Fitting a minibinder to a Panacea domain protein

The surface in question was a mostly helical patch on a Panacea domain-containing protein from Pasteurellaceae, where tyrosines and aliphatic side chains lay among polar and charged ones. A 63-residue minibinder covered it, chiefly with its second helix, the following loop and part of its third helix. All structures here, and all verdicts on whether a change helped or hurt binding, were computed rather than measured.

The target sequence: MAYSSLSVANAFINLAREEGKSLSNMQLQKLVFFAHGYVLAYLGKELTFDTPKAWTFGPVYPALYNSLRHFGSNGTDQCLPISDMEEVSQQSDEFQIIWNVWQAYKFHSAAQLSRISHNIGSPWSQVWEIDQFGEIPNHITREYYSGLIAK

The starting binder: MPDEQEEIFKKEAKKDKDKDKKDPSSIQQRILIAILRAMIKTATSPEEKLQASIKLNKALAQQ

Modelled complex:
Amino acid sequence: MAYSSLSVANAFINLAREEGKSLSNMQLQKLVFFAHGYVLAYLGKELTFDTPKAWTFGPVYPALYNSLRHFGSNGTDQCLPISDMEEVSQQSDEFQIIWNVWQAYKFHSAAQLSRISHNIGSPWSQVWEIDQFGEIPNHITREYYSGLIAK
Amino acid sequence: MPDEQEEIFKKEAKKDKDKDKKDPSSIQQRILIAILRAMIKTATSPEEKLQASIKLNKALAQQ
């Protein structure tokens, strides 16, 4: 089952809050995108049903950006309203991957996450080079993250 | 930096007495290790690479 980027962001917000942390718009964009990449690579399916775009500071989910916009550069520890959209079950394989992404990246700043998303050969860089502000296709993202987890 | 490392190692040594059995947390640990290896591959600075390597070694010691 695929989720909205807001539902995945709420999973990260809840994990951060359990450790007394807030997450900014930019941090959430990168964490959600990274989790999407690892879900494509490990599970062969979408994590987010909305498509990320290549913006100046890396991959961005426009709906998630708009939901977090009023915080400016500040973080939040409060979940976003998701109405009748599905929450990510803590029992799901998707949540296992989200949890591991959080454990790996929870001390990274937004700037560090942005730089990682810009790496040569990354999904962002491939799209940006051809079509600035373009959609980042799942097949490009899957290939990149499959390569990262291969030895 | 040395004080933080030592405190982490002391806490991990205390926790590492638990025996590893094949269970759901073992699968989750293998995914974490793979993501930490990927984090090393995507590090954008020597400091990020070092911190990722430290985390990886700690996770491997828990297997």

A script chose the replacements, making each variant from the best design so far.

The sequence containing E48Q was predicted to bind far more loosely than the start. Glu48, on the binder's third helix, had formed a salt bridge with the target's Arg115, and without it no reliable complex emerged. Glutamine has nearly the same shape but no charge, so the charge probably mattered.

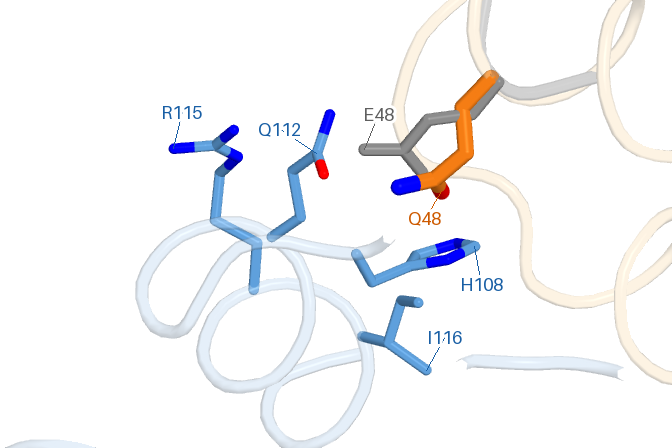
E48Q near the target's His108, Gln112, Arg115 and Ile116, with the old side chain gray, the new one orange and target residues blue. Here and below, any dashes link polar atoms that lie close in one sampled model; a bond that most other predictions lack is treated as absent in the text.

The predicted effect of I31Q+I35V was much weaker binding. On the binder's second helix, Ile31 had rested against the target's Tyr42 and Asn100, and Ile35 against its Tyr38 and Asn100. One replacement added polarity and the other removed bulk, but with no dependable model of the complex, this variant could not apportion the blame.

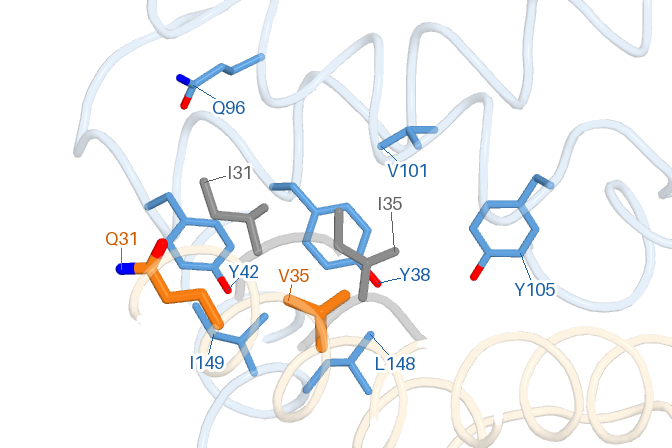
I31Q+I35V laid onto the earlier design's pose, near the target's Tyr38, Tyr42, Gln96 and Val101.

With T44Q in place, the binder was expected to fall far short of the start. Thr44, in the binder's loop, had nestled against the target's Arg115 and Ile116. The variant's placement was uncertain, and a long, flexible glutamine may have fitted poorly where compact threonine had sat.

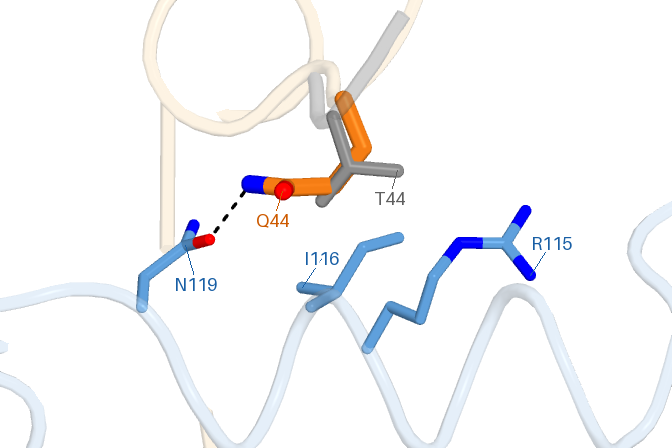
T44Q beside the target's Arg115, Ile116 and Asn119.

The binder with A38S+K41E was a much weaker predicted hit, with no clear docking position. On the second helix, Ala38 had touched the target's Tyr38 and Leu148, while Lys41 lay along Leu148 and hydrogen-bonded to its backbone. Serine brought a hydroxyl to a greasy spot, and glutamate cannot donate a hydrogen bond as lysine does. Either could have been costly.

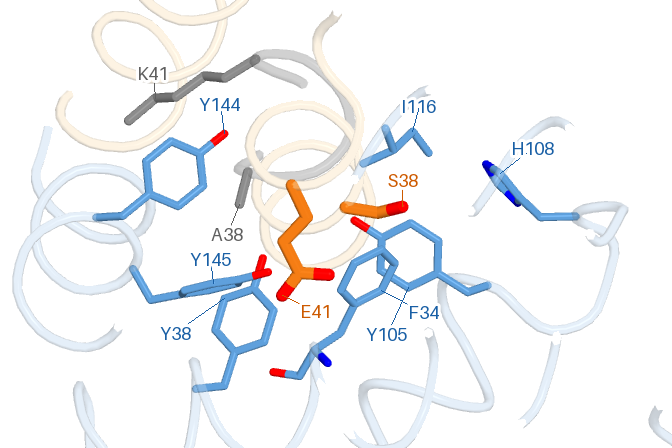
A38S+K41E laid onto the earlier design's pose, near the target's Tyr38, Tyr105, Tyr144 and Tyr145.

Following D16Q+K55Q, the target was predicted to be bound better, and this became the best design so far. Position 16, on the binder's first helix, made no lasting target contact either way. On the third helix, Gln55 kept the hydrogen bond that Lys55 had made to the backbone of the target's Ala104, so that bond needed no positive charge. The binder's Gln28 also gained contact with the target's Gln96, but these small differences did not clearly explain the gain.

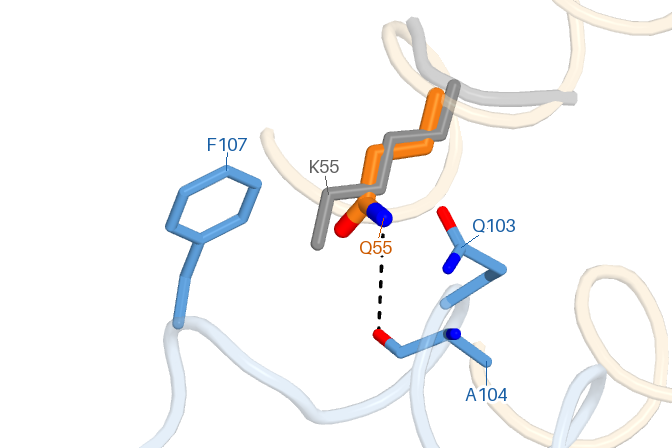
K55Q beside the target's Gln103, Ala104 and Phe107.

The models predicted that A38V+M39L+E48F greatly weakened binding, and they gave no trustworthy complex. Valine enlarged the binder's Ala38, and branched leucine replaced Met39, which had stretched across the target's Ala104, Tyr105 and His108. Phenylalanine removed the salt bridge to Arg115. Given E48Q, that loss might have sufficed, though the other replacements could have contributed.

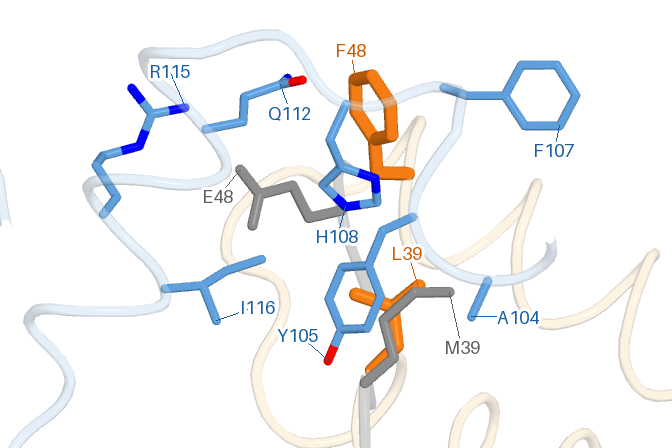
M39L and E48F near the target's Ala104, Tyr105, His108 and Arg115.

The sequence containing L32T was predicted to bind more loosely than the best design so far. Leu32, on the second helix, had leaned on the target's Asn100, and threonine hydrogen-bonded to it instead. Some contacts appeared elsewhere, but the binder's Gln28 lost its backbone hydrogen bond to Asn100, while Leu36 and Met39 lost touch with the target's Ala104 and His108, respectively. Leucine's bulk may have helped seat the helix.

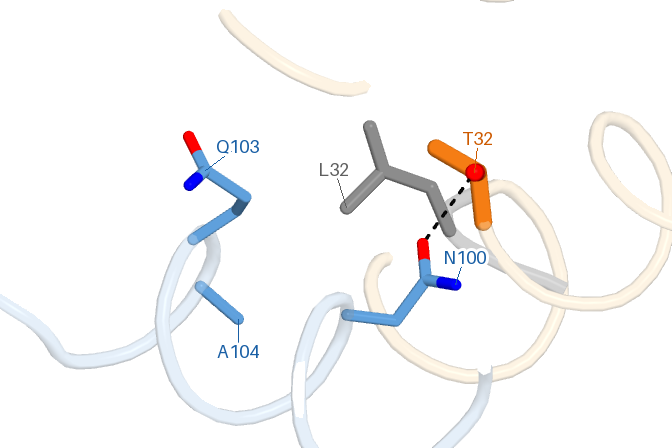
L32T beside the target's Asn100, Gln103 and Ala104.

The computed effect of T42Q was stronger binding, and it was carried forward alongside D16Q+K55Q. Thr42, at the end of the binder's second helix, had touched the target's Leu148 and made a backbone hydrogen bond to Asn119. Glutamine kept both, hydrogen-bonded to Tyr105, pressed against Ile116 and added a backbone hydrogen bond to Arg115. Its longer reach and polar tip seemed to suit this mixed pocket, outweighing some packing lost elsewhere.

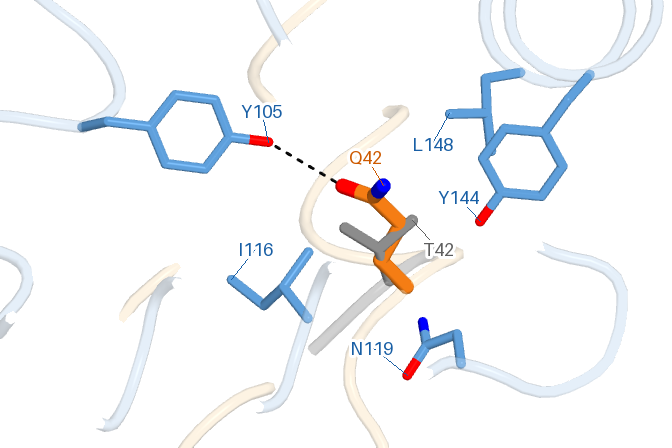
T42Q among the target's Tyr105, Ile116, Asn119, Tyr144 and Leu148.

With E48I in place, the modelled binder badly underperformed the best design so far and could not be placed reliably. The binder's Glu48 had both lain against the target's Arg115 and paired with its charge. Isoleucine offered only nonpolar surface, again pointing to a need for the acid.

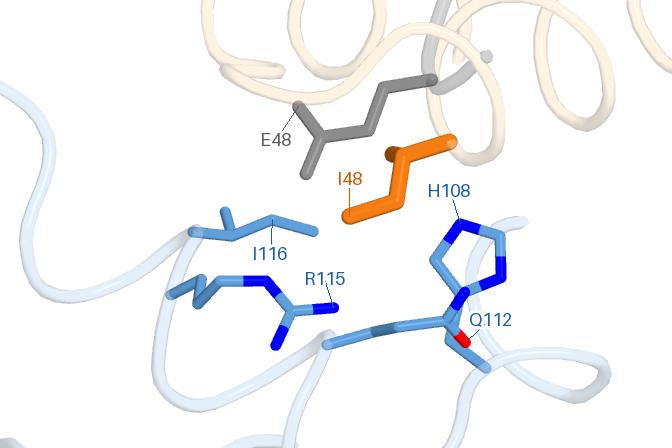
E48I near the target's His108, Gln112, Arg115 and Ile116.

The binder with L36V+T44H was a far weaker predicted hit, lacking a credible bound structure. Leu36, on the second helix, had covered the target's Ala104, and Thr44 by now hydrogen-bonded to Arg115 as well as touching it. Valine may have been too short or histidine too bulky. Their effects could not be separated, although the result agreed with T44Q.

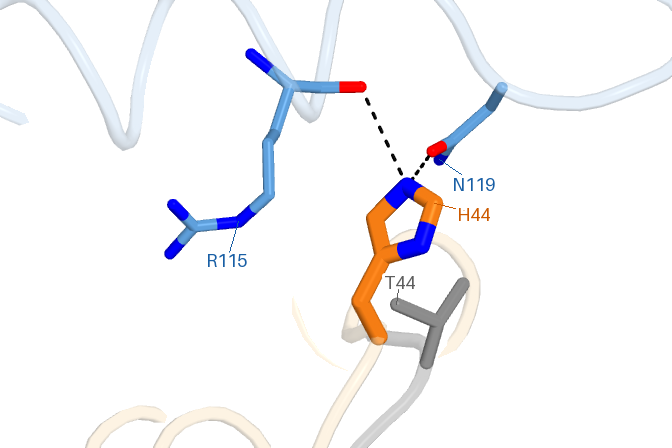
T44H beside the target's Arg115 and Asn119.

Following M39N, the target was expected to be bound much worse. Asparagine touched and hydrogen-bonded to the target's Tyr105, but gave up methionine's contacts with Ala104 and His108. The binder's Lys41 also lost its hold on the target's Leu148 and Ala150. A short polar group was apparently a poor substitute for a long, pliable hydrophobic one, even with a new hydrogen bond.

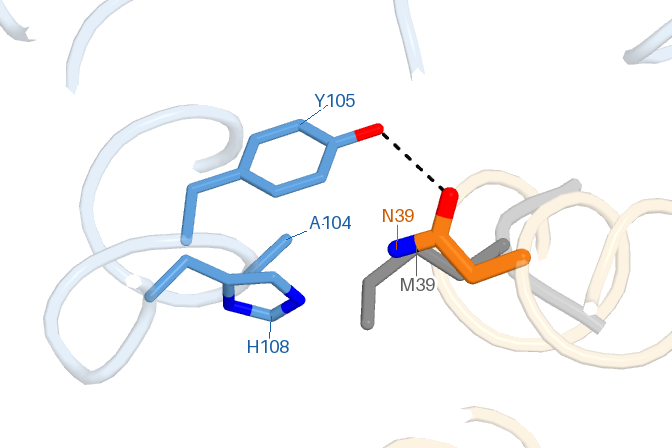
M39N beside the target's Ala104, Tyr105 and His108.

The calculations predicted that I31R+A34V+K41R weakened binding. All three lay on the second helix. Arg31 retained isoleucine's contacts, reached the target's Ile97 and hydrogen-bonded to Gln96 and Asn100. Val34 met the target's Ile149, where alanine had only grazed Tyr42. Arg41 kept the hydrogen bond to Leu148's backbone and touched Lys151, but lost the bond to Ala150 and the packing against Leu148. The binder's Ile35 and Gln42 shed contacts too, so the larger side chains may together have shifted the helix.

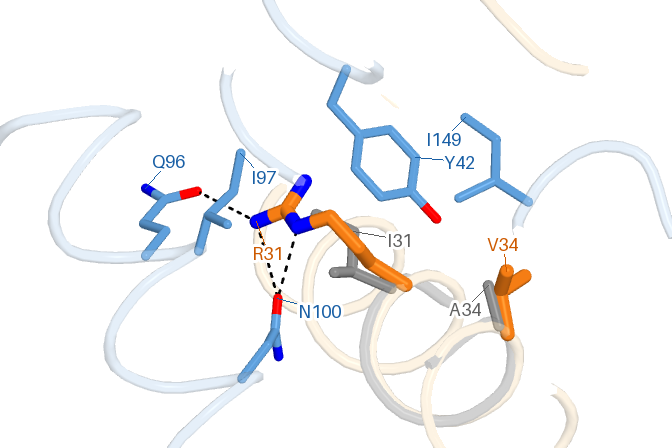
I31R and A34V near the target's Tyr42, Gln96, Ile97, Asn100 and Ile149.

The sequence containing A38Q was predicted to bind far more loosely, with no well-defined complex. The binder's Ala38 had sat directly against the target's Leu148. Glutamine was probably too large or too polar there, consistent with the poor showing of the variants that included valine or serine at this position.

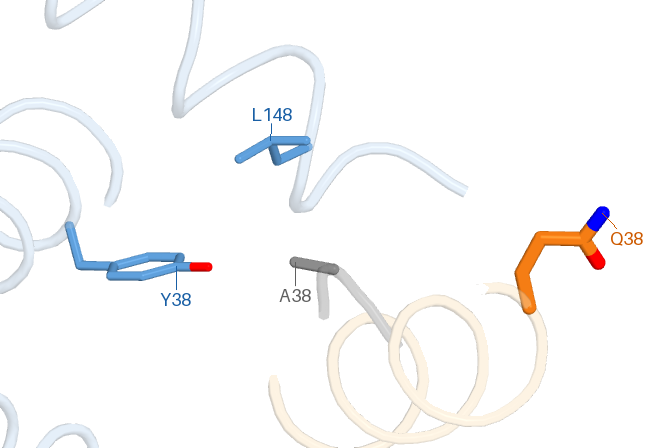
A38Q laid onto the earlier design's pose, beside the target's Tyr38 and Leu148.

The expected effect of I35V was much weaker binding. The binder's Ile35 had been touching the target's Tyr38, Asn100, Val101 and Ala104, whereas valine reached only Tyr38. Losing just one carbon seemed to leave the middle of the interface underfilled. This replacement alone could therefore have accounted for the earlier I31Q+I35V result.

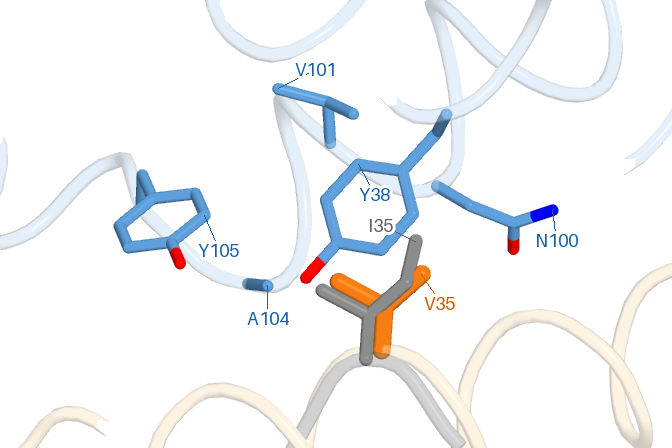
I35V among the target's Tyr38, Asn100, Val101, Ala104 and Tyr105.

With I31V+E48V in place, the binder was predicted to fall far below the best design so far, and its position was unresolved. Val31 offered less surface to the target's Tyr42 and Asn100, and Val48 could not form the salt bridge to Arg115. Since every variant lacking Glu48 had fared badly, this said little about valine at position 31.

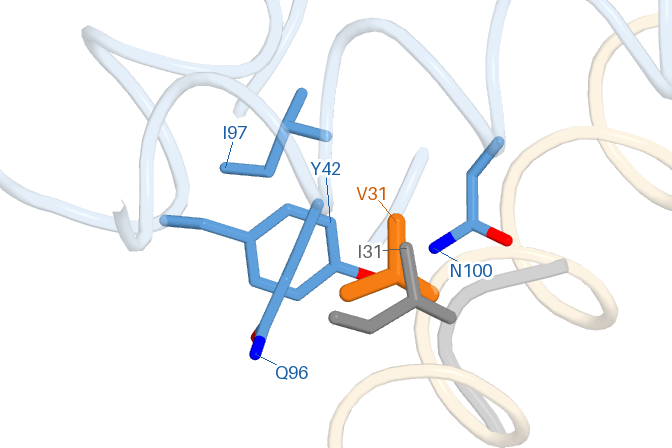
I31V near the target's Tyr42, Gln96, Ile97 and Asn100.

The binder with I8K+A13L+I31Q was a stronger predicted hit, and all three replacements were kept. On the first helix, position 8 still had no persistent target contact, while Leu13 reached the target's Leu43, which alanine had not. Gln31 stayed against the target's Tyr42 and exchanged isoleucine's packing on Asn100 for hydrogen bonds to Gln96 and Asn100. Both new interactions were chemically sensible, but no single replacement could be credited. Glutamine was at least acceptable at position 31 in this setting, with Ile35 intact.

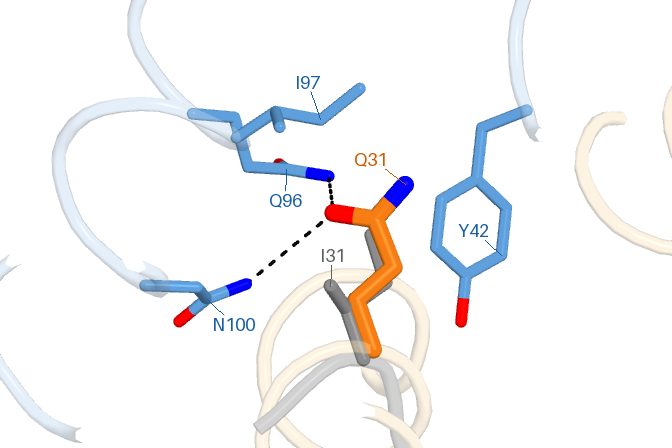
I31Q beside the target's Tyr42, Gln96, Ile97 and Asn100.

That variant was the best overall, combining I8K+A13L+D16Q+I31Q+T42Q+K55Q. It was predicted to bind far better than the start, and its interface was modelled with confidence.

Its sequence: MPDEQEEKFKKELKKQKDKDKKDPSSIQQRQLIAILRAMIKQATSPEEKLQASIQLNKALAQQ

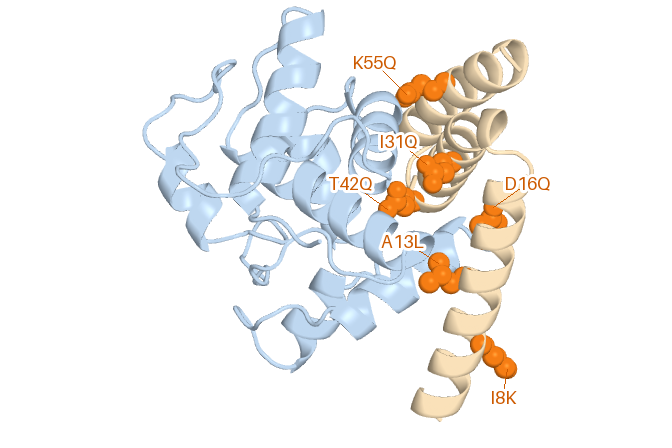
The whole final complex, with the target pale blue, the binder pale orange and side chains that differ from the start as orange spheres.

For this target, the predictions favored a hydrophobic face on the binder's second helix, laid across the target's Tyr38, Asn100, Ala104, Tyr105 and Leu148. That meant full-sized Leu32, Ile35 and Met39, a small Ala38, and probably Leu36, which was only replaced in combination. Around this face they favored Glu48 and a compact Thr44 against the target's Arg115, and Gln42 reaching to Tyr105.

The best model also used the binder's Gln28 and Gln31 for hydrogen bonds around the target's Asn100, and Lys41 and Gln55 for bonds to the target's backbone. On the first helix, Leu13 met the target's Leu43, and the untested Glu6 and Phe9 met its Arg142. The predictions argued against removing the charge at binder position 48, enlarging positions 38 or 44, shortening Ile35, or trading the packing of Leu32 or Met39 for a hydrogen bond.